# Substitutions in a minibinder against an IS200-like transposase domain

The target was a transposase IS200-like domain-containing protein.

Target sequence: MKDNNRFTYGRTSVYNLNYHLIWRTKYRKKVLQGQIESDLKKILYEVADEYGFTISHMEIGLDDHIHLLVSAPPKLSVTNIVRWLKGVSARKLFQLYPELKTSYWLSEGNRHLWAPSYFVESIGTTNEQAVAKYIDDQRKKETNHNET

Starting binder: ETVIEAFLKDQEELFEHLAKFYKVEELYPSDFVFTDESIFTVFKFNDDDGNDRTFEFVFDKKGY

Folding the sequences together gives this model.
Amino acid sequence: MKDNNRFTYGRTSVYNLNYHLIWRTKYRKKVLQGQIESDLKKILYEVADEYGFTISHMEIGLDDHIHLLVSAPPKLSVTNIVRWLKGVSARKLFQLYPELKTSYWLSEGNRHLWAPSYFVESIGTTNEQAVAKYIDDQRKKETNHNET
Amino acid sequence: ETVIEAFLKDQEELFEHLAKFYKVEELYPSDFVFTDESIFTVFKFNDDDGNDRTFEFVFDKKGY
């Protein structure tokens, strides 16, 4: 029977996928503070809007790590999402803050704000709240990491 | 510094961070995928709540 044709007619229902993403600055430079942090967050939200995905949680850890919870349609690959986020943000931050280039020109000609690696976990709804709490706790962790 | 050395260096810190969050002592890869552009390391484990977790560490060679 075909009374539930929504799945057999090539239905265009879009299911968002949720990703926990983490990456860091190259050389662990602790540059993501103050106005740079504020501008970075604004830029990342603008990238999400432009390319058609959503950032539901974002925090900067230890001034050198980016933690995101992203919701995106399946047509957008995680590889492209990360490349857009990292690529656009690096370009714009270097334009806004030319002094960042000085910090990175002293290295072997590499002009990368971000380290080449990232972490990604595809998450289901049962894990989403735990991951969101983890992301939100990144700032609190910095204030308490030297307890001993 | 080789690409492999940079890859291993890059993942050490994230693994320490994630291991504390997931309360696991060690994470072992279940698969590796090598492409011209990237190295993917796949991890699978059960967390403390009995959930199956799968995550990837992706090294993008273009950022090396």

All structures and outcomes here were predicted rather than measured, and real binding may differ.

## The strand pairing and its surroundings

The first design carried Asp60Tyr. On the binder's second strand, Asp60 paired its backbone with target Pro116 and formed a salt bridge with target Arg83. The complex was predicted to be far looser than with the starting binder, which remained the incumbent. No reliable placement emerged, but losing the charge and adding a bulky ring probably both hurt.

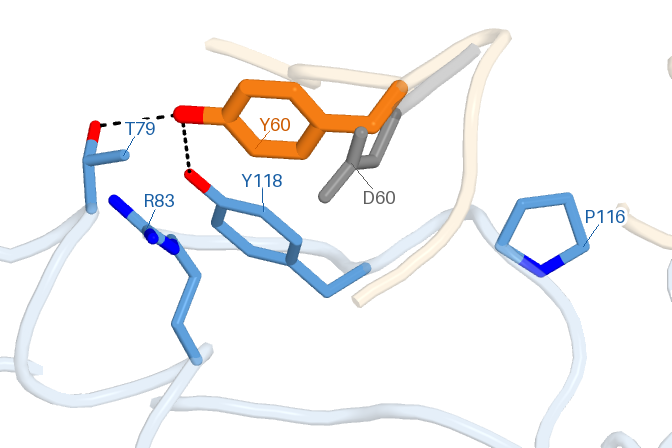
Asp60Tyr, with the old side chain in gray, the new one in orange, and target Arg83, Pro116 and Tyr118 in blue. In every panel, a dashed line is a polar contact in that particular model; some don't hold up in repeat predictions, and the text doesn't count them.

Leu14Phe enlarged a binder helix residue that only grazed target Ile22, His65 and Phe119. Predicted affinity stayed about the same, and leucine was kept. The ring lay against target Ile22, Arg24, Ser117 and Phe119, so more contact was apparently not enough.

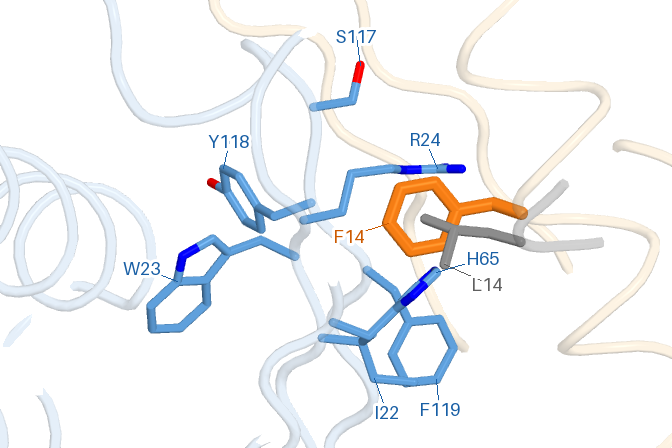
Leu14Phe among target Ile22, Arg24, His65, Ser117 and Phe119.

Asp48Gly removed a binder loop side chain with no lasting target contact. Set against the incumbent, its computed binding was far superior, and it was carried forward. Glycine made no steady contact either, but the binder shifted: its Phe21 reached target Ala130 and Val131, while its Asp10 lost hydrogen bonds to target Ser117. Glycine may have eased a turn, though the contacts did not establish why it helped.

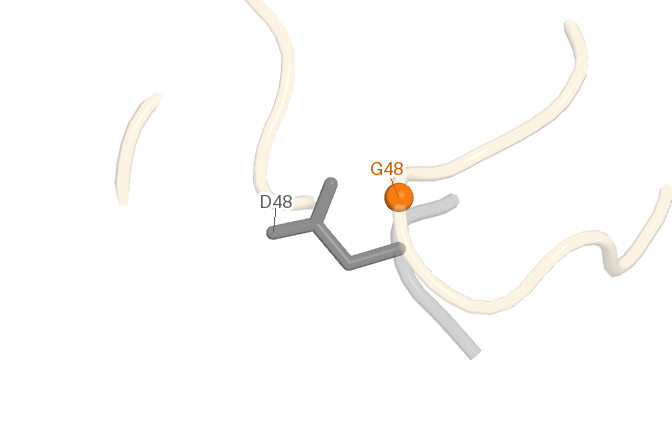
Asp48Gly, with no target residue near enough to draw.

Next came Leu18Trp + Phe57Trp + Val58Ala + Tyr64Trp. Binder Leu18 and Phe57 touched target Phe119, Val58 paired with target Tyr118, and Tyr64 met target Arg83, Lys86 and Gly87. The set seemed unfavorable to modelled binding and was dropped. The binder moved, its Trp18 meeting target Tyr134 instead of Phe119, although Ala58 preserved the backbone pairing. The tryptophans may have been too bulky together, but no single substitution could be blamed.

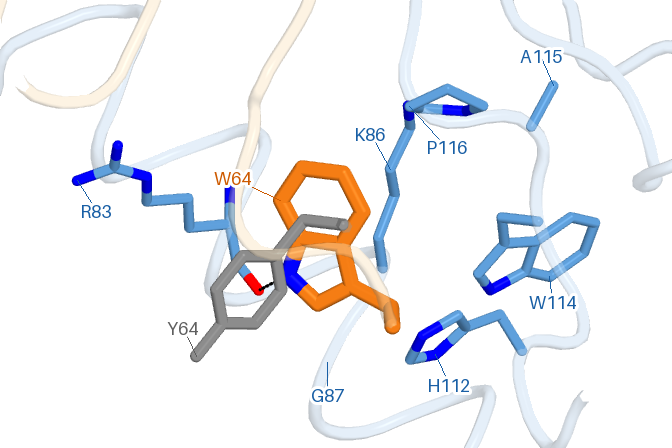
Tyr64Trp near target Arg83, Lys86, Gly87 and His112, with the old binder superposed on the new pose.

Asp10Pro + Phe21Met + Arg53Met + Glu56Ala spanned helix and strand. Binder Asp10 and Arg53 formed salt bridges with target Arg24 and Glu121 respectively, Phe21 rested on target Ala130, Val131 and Tyr134, and Glu56 paired with target Val120. The predicted complex was far looser than the incumbent's, with no dependable geometry. Removing both bridges while putting proline into a helix offered several possible causes.

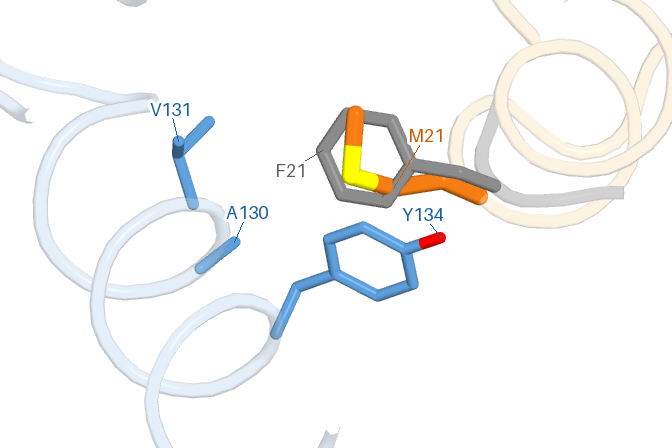
Phe21Met beside target Ala130, Val131 and Tyr134.

## The binder's tail and helix

Gly63Glu added a side chain in the binder's tail, where glycine's backbone hydrogen-bonded to target His112. Predicted affinity improved, and this design became the incumbent. Glu63 lay against target Lys86 and Pro116 and formed a salt bridge with the lysine, plausibly suiting this basic patch. The binder also shifted, restoring the hydrogen bonds from its Asp10 to target Ser117.

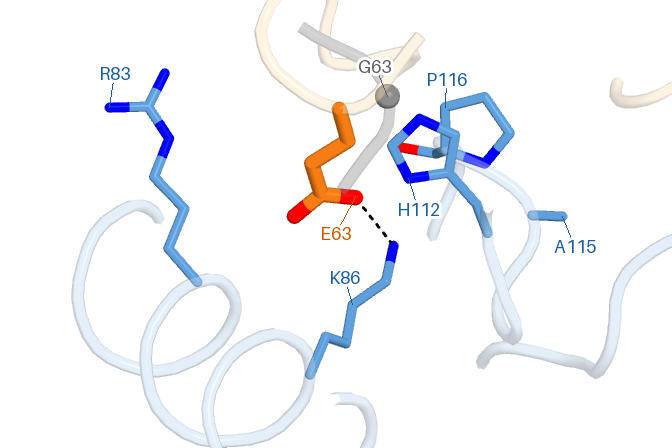
Gly63Glu near target Arg83, Lys86, His112 and Pro116.

In His17Thr + Lys20Phe + Lys23Met + Tyr64Glu, only His17 had been firmly engaged, touching target His65 and hydrogen-bonding to target His67. Computed binding was far inferior to the incumbent's, and the binder could not be placed confidently. Threonine may have been too short to replace histidine, although the other substitutions could also have mattered.

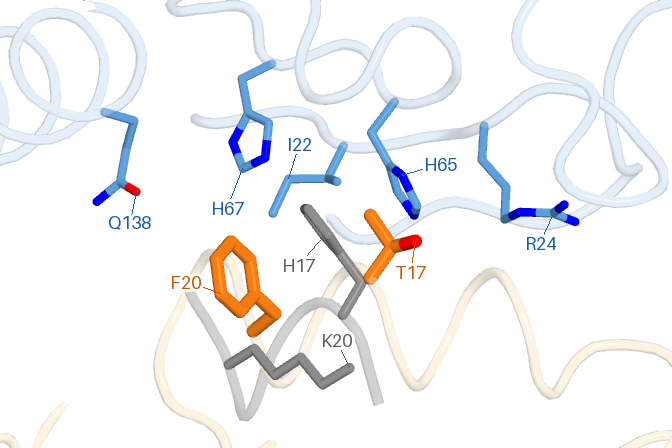
His17Thr + Lys20Phe near target His65, His67 and Gln138, with the variant superposed on the earlier pose.

Leu14Met revisited a binder leucine that now rested against target Arg24, Ser117 and Phe119. It seemed inconsequential for predicted binding and was not adopted. Methionine traded target Ser117 for Tyr118, suggesting, as phenylalanine had, that this position tolerated different hydrophobic shapes.

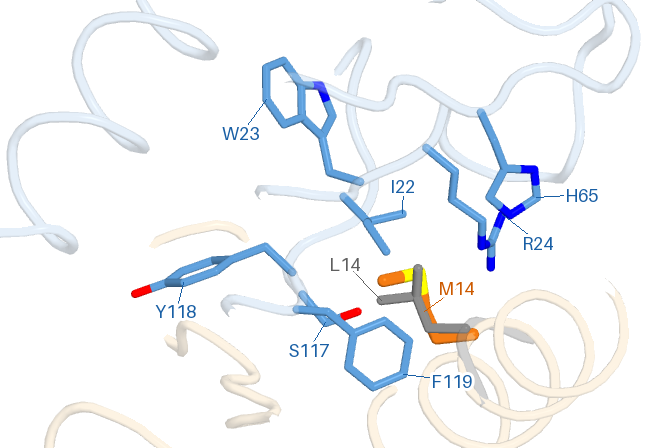
Leu14Met among target Arg24, Ser117, Tyr118 and Phe119.

## The sheet and the charged contacts

Glu56Thr altered a binder strand residue that both paired with target Val120 and leaned against it. The modelled complex was far looser than with the incumbent. The backbone hydrogen bond survived but the packing did not, so threonine, though generally comfortable in strands, may have lacked the reach.

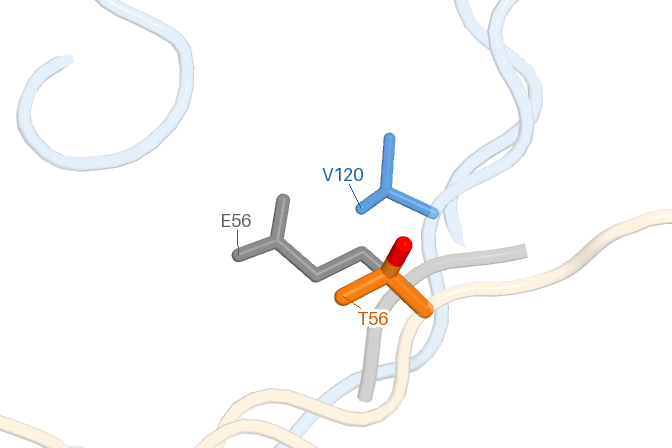
Glu56Thr beside target Val120.

Phe40Ile changed a residue on the binder's first strand that had no persistent target contact. Expected affinity fell sharply. Isoleucine made no steady contact either, yet binder Leu14 lost its hold on target Ser117 and Phe119. The ring may have supported the binder's own fold and thereby positioned the helix.

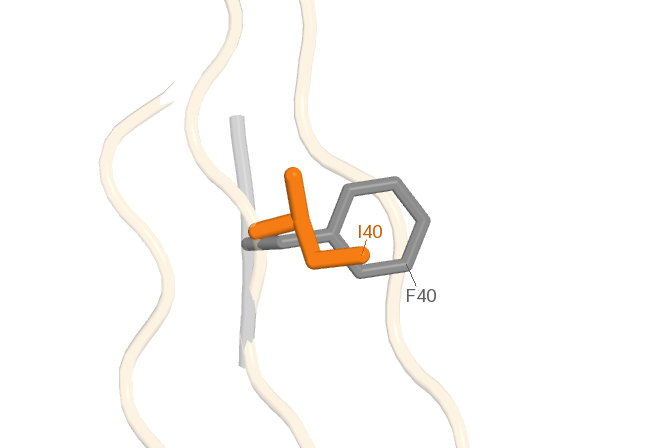
Phe40Ile, with no target residue within drawing distance.

Glu13Phe replaced a binder helix glutamate that formed salt bridges with target Arg24 and Arg28. Compared with the incumbent, its predicted binding was far inferior. The ring still touched both arginines, which suggested that charge mattered more here than covering them.

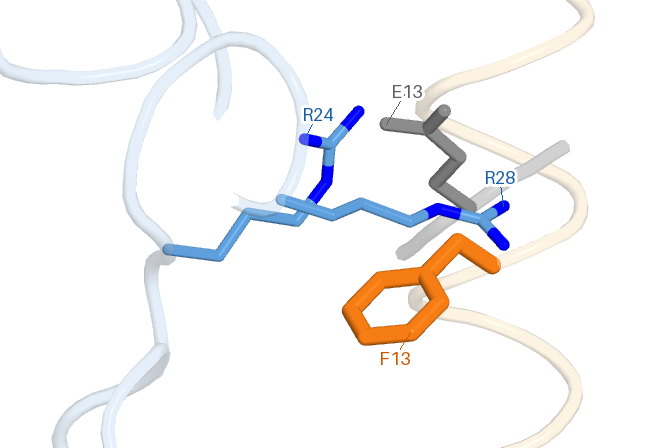
Glu13Phe beside target Arg24 and Arg28.

Glu56Asn returned to the binder glutamate lying against target Val120. It appeared strongly unfavorable to computed binding. Like threonine, asparagine kept the backbone bond and lost the packing, and in both designs binder Phe55 parted from target Ile22. A shorter side chain or the missing charge could have explained either result.

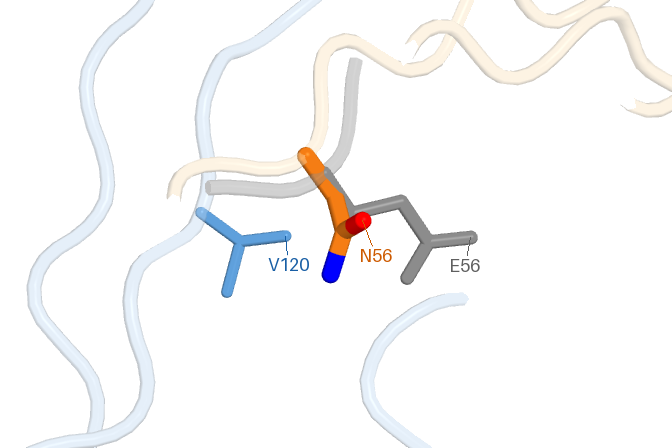
Glu56Asn beside target Val120.

Tyr22Phe + Glu37Asn + Phe55Ile + Phe57Leu followed. Binder Tyr22 hydrogen-bonded to target His20, Glu37 brushed target Arg83, and both phenylalanines covered the target strand around Phe119. The complex was predicted to be far looser than the incumbent's. In a shifted pose, Phe22 lacked the hydrogen bond, Ile55 lost target Ile22 and Val120, and Leu57 lost target Ser117. Thinner coverage of the sheet was a plausible contributor.

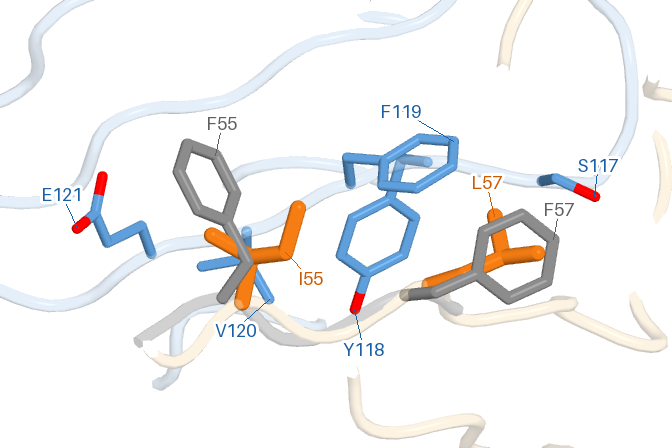
Phe55Ile + Phe57Leu along target Ser117 to Glu121, with the old binder superposed on the new pose.

Arg53Met, now alone, changed the binder arginine that formed a salt bridge with target Glu121. Predicted affinity was greatly diminished. Methionine only skimmed target Glu121 and Tyr134, so a long side chain apparently could not stand in for the positive charge.

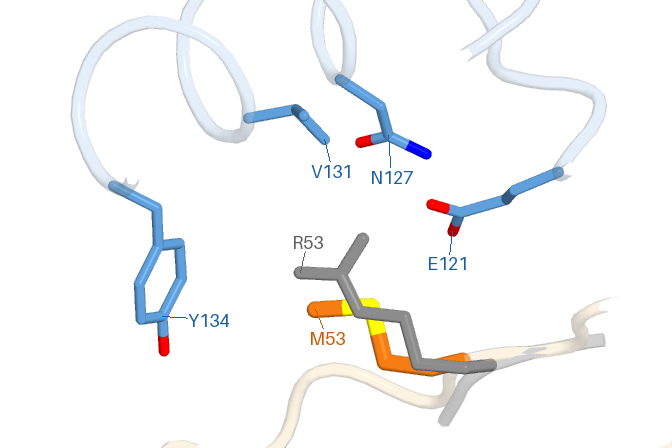
Arg53Met near target Glu121, Val131 and Tyr134.

## Around target Phe119 and Tyr134

In Leu14Met + Phe15Ala + Phe55Tyr + Lys62Ser, the first three binder residues had all touched target Phe119, while Lys62 sat close to the like-charged target Arg83. Against the incumbent, modelled binding was superior, and all four substitutions were carried forward. Tyr55 hydrogen-bonded to target His20 and Glu121, Met14 reached target Ile22 and Tyr118, and Ala15 and Ser62 made little contact. The new hydroxyl and reduced repulsion were plausible causes, but neither was isolated, and Leu14Met alone had made no clear difference.

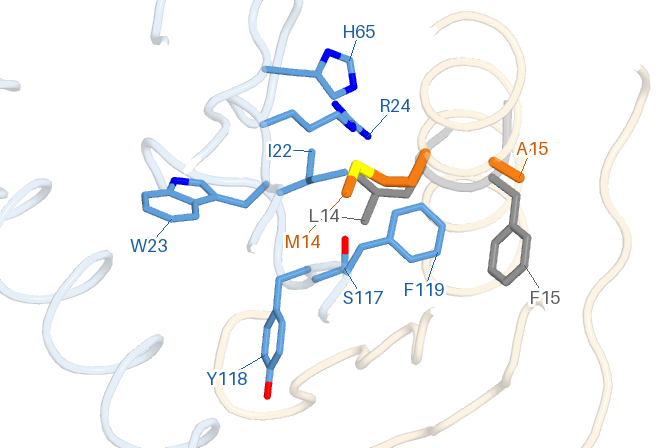
Leu14Met + Phe15Ala near target Ile22, Arg24, Tyr118 and Phe119.

Asp47Tyr replaced a residue on the binder's first strand that lay against target Tyr134. It seemed highly unfavorable to predicted binding. Tyrosine kept that contact, but binder Asp49 lost its hydrogen bond to the same residue, and binder Arg53 stopped packing against target Glu121. The larger ring may have crowded its neighbors.

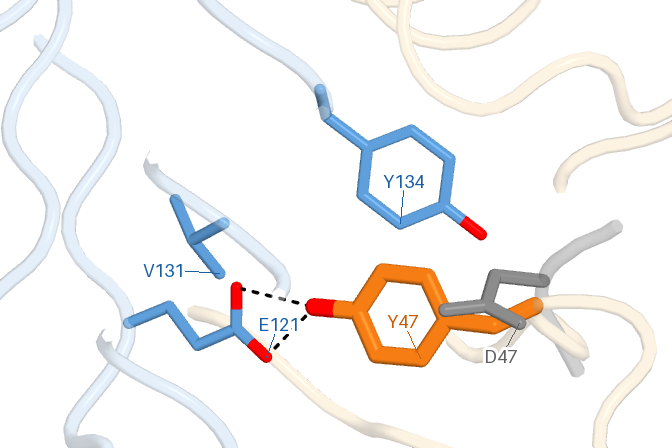
Asp47Tyr near target Glu121, Val131 and Tyr134.

Leu18Trp + Lys20His + Phe21Trp + Arg53Asn involved helix and strand again. Binder Leu18 touched target Phe119, Lys20 grazed target Gln138, Phe21 nestled among target His20, His67, Tyr134, Ile135 and Gln138, and Arg53 bridged to target Glu121. The computed complex was far looser, and the incumbent stood. Trp18 gained contacts, but Trp21 kept only target Tyr134 and Gln138, and Asn53 lost the salt bridge. Given the result for Arg53Met, that loss probably contributed.

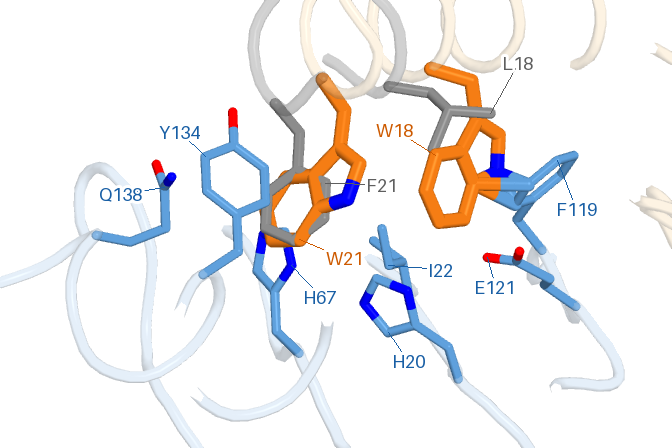
Leu18Trp + Phe21Trp among target His20, His67, Phe119, Tyr134 and Gln138.

## The interface as a whole

The best design carried Leu14Met + Phe15Ala + Asp48Gly + Phe55Tyr + Lys62Ser + Gly63Glu. It was predicted to bind far better than the start, with a confidently modelled interface.

Its sequence: ETVIEAFLKDQEEMAEHLAKFYKVEELYPSDFVFTDESIFTVFKFNDGDGNDRTYEFVFDKSEY

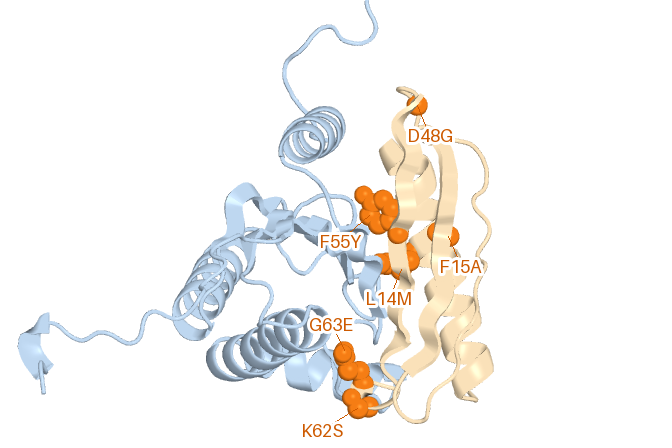
The whole complex, with the target in pale blue, the binder in pale orange and side chains that differ from the start as orange spheres.

The predictions favored a binder strand whose positions 56, 58 and 60 paired with the backbone of target Val120, Tyr118 and Pro116. Hydrophobic side chains at binder positions 14 and 18 and aromatic ones at 43, 55 and 57 covered target Phe119, while binder His17 and Phe21 engaged the region around target His67 and Tyr134. Complementary charges surrounded this core: acids at binder positions 10 and 13 for target Arg24 and Arg28, acids at 60 and 63 for target Arg83 and Lys86, and arginine at 53 for target Glu121.

Away from the contact surface, the predictions preferred binder Gly48 and Phe40. They disfavored removing the charge at binder positions 13, 53 or 60, replacing Glu56 with a shorter neutral residue, and putting tyrosine at 47. Binder position 14 tolerated some variety, but extra bulk alone brought no predicted gain.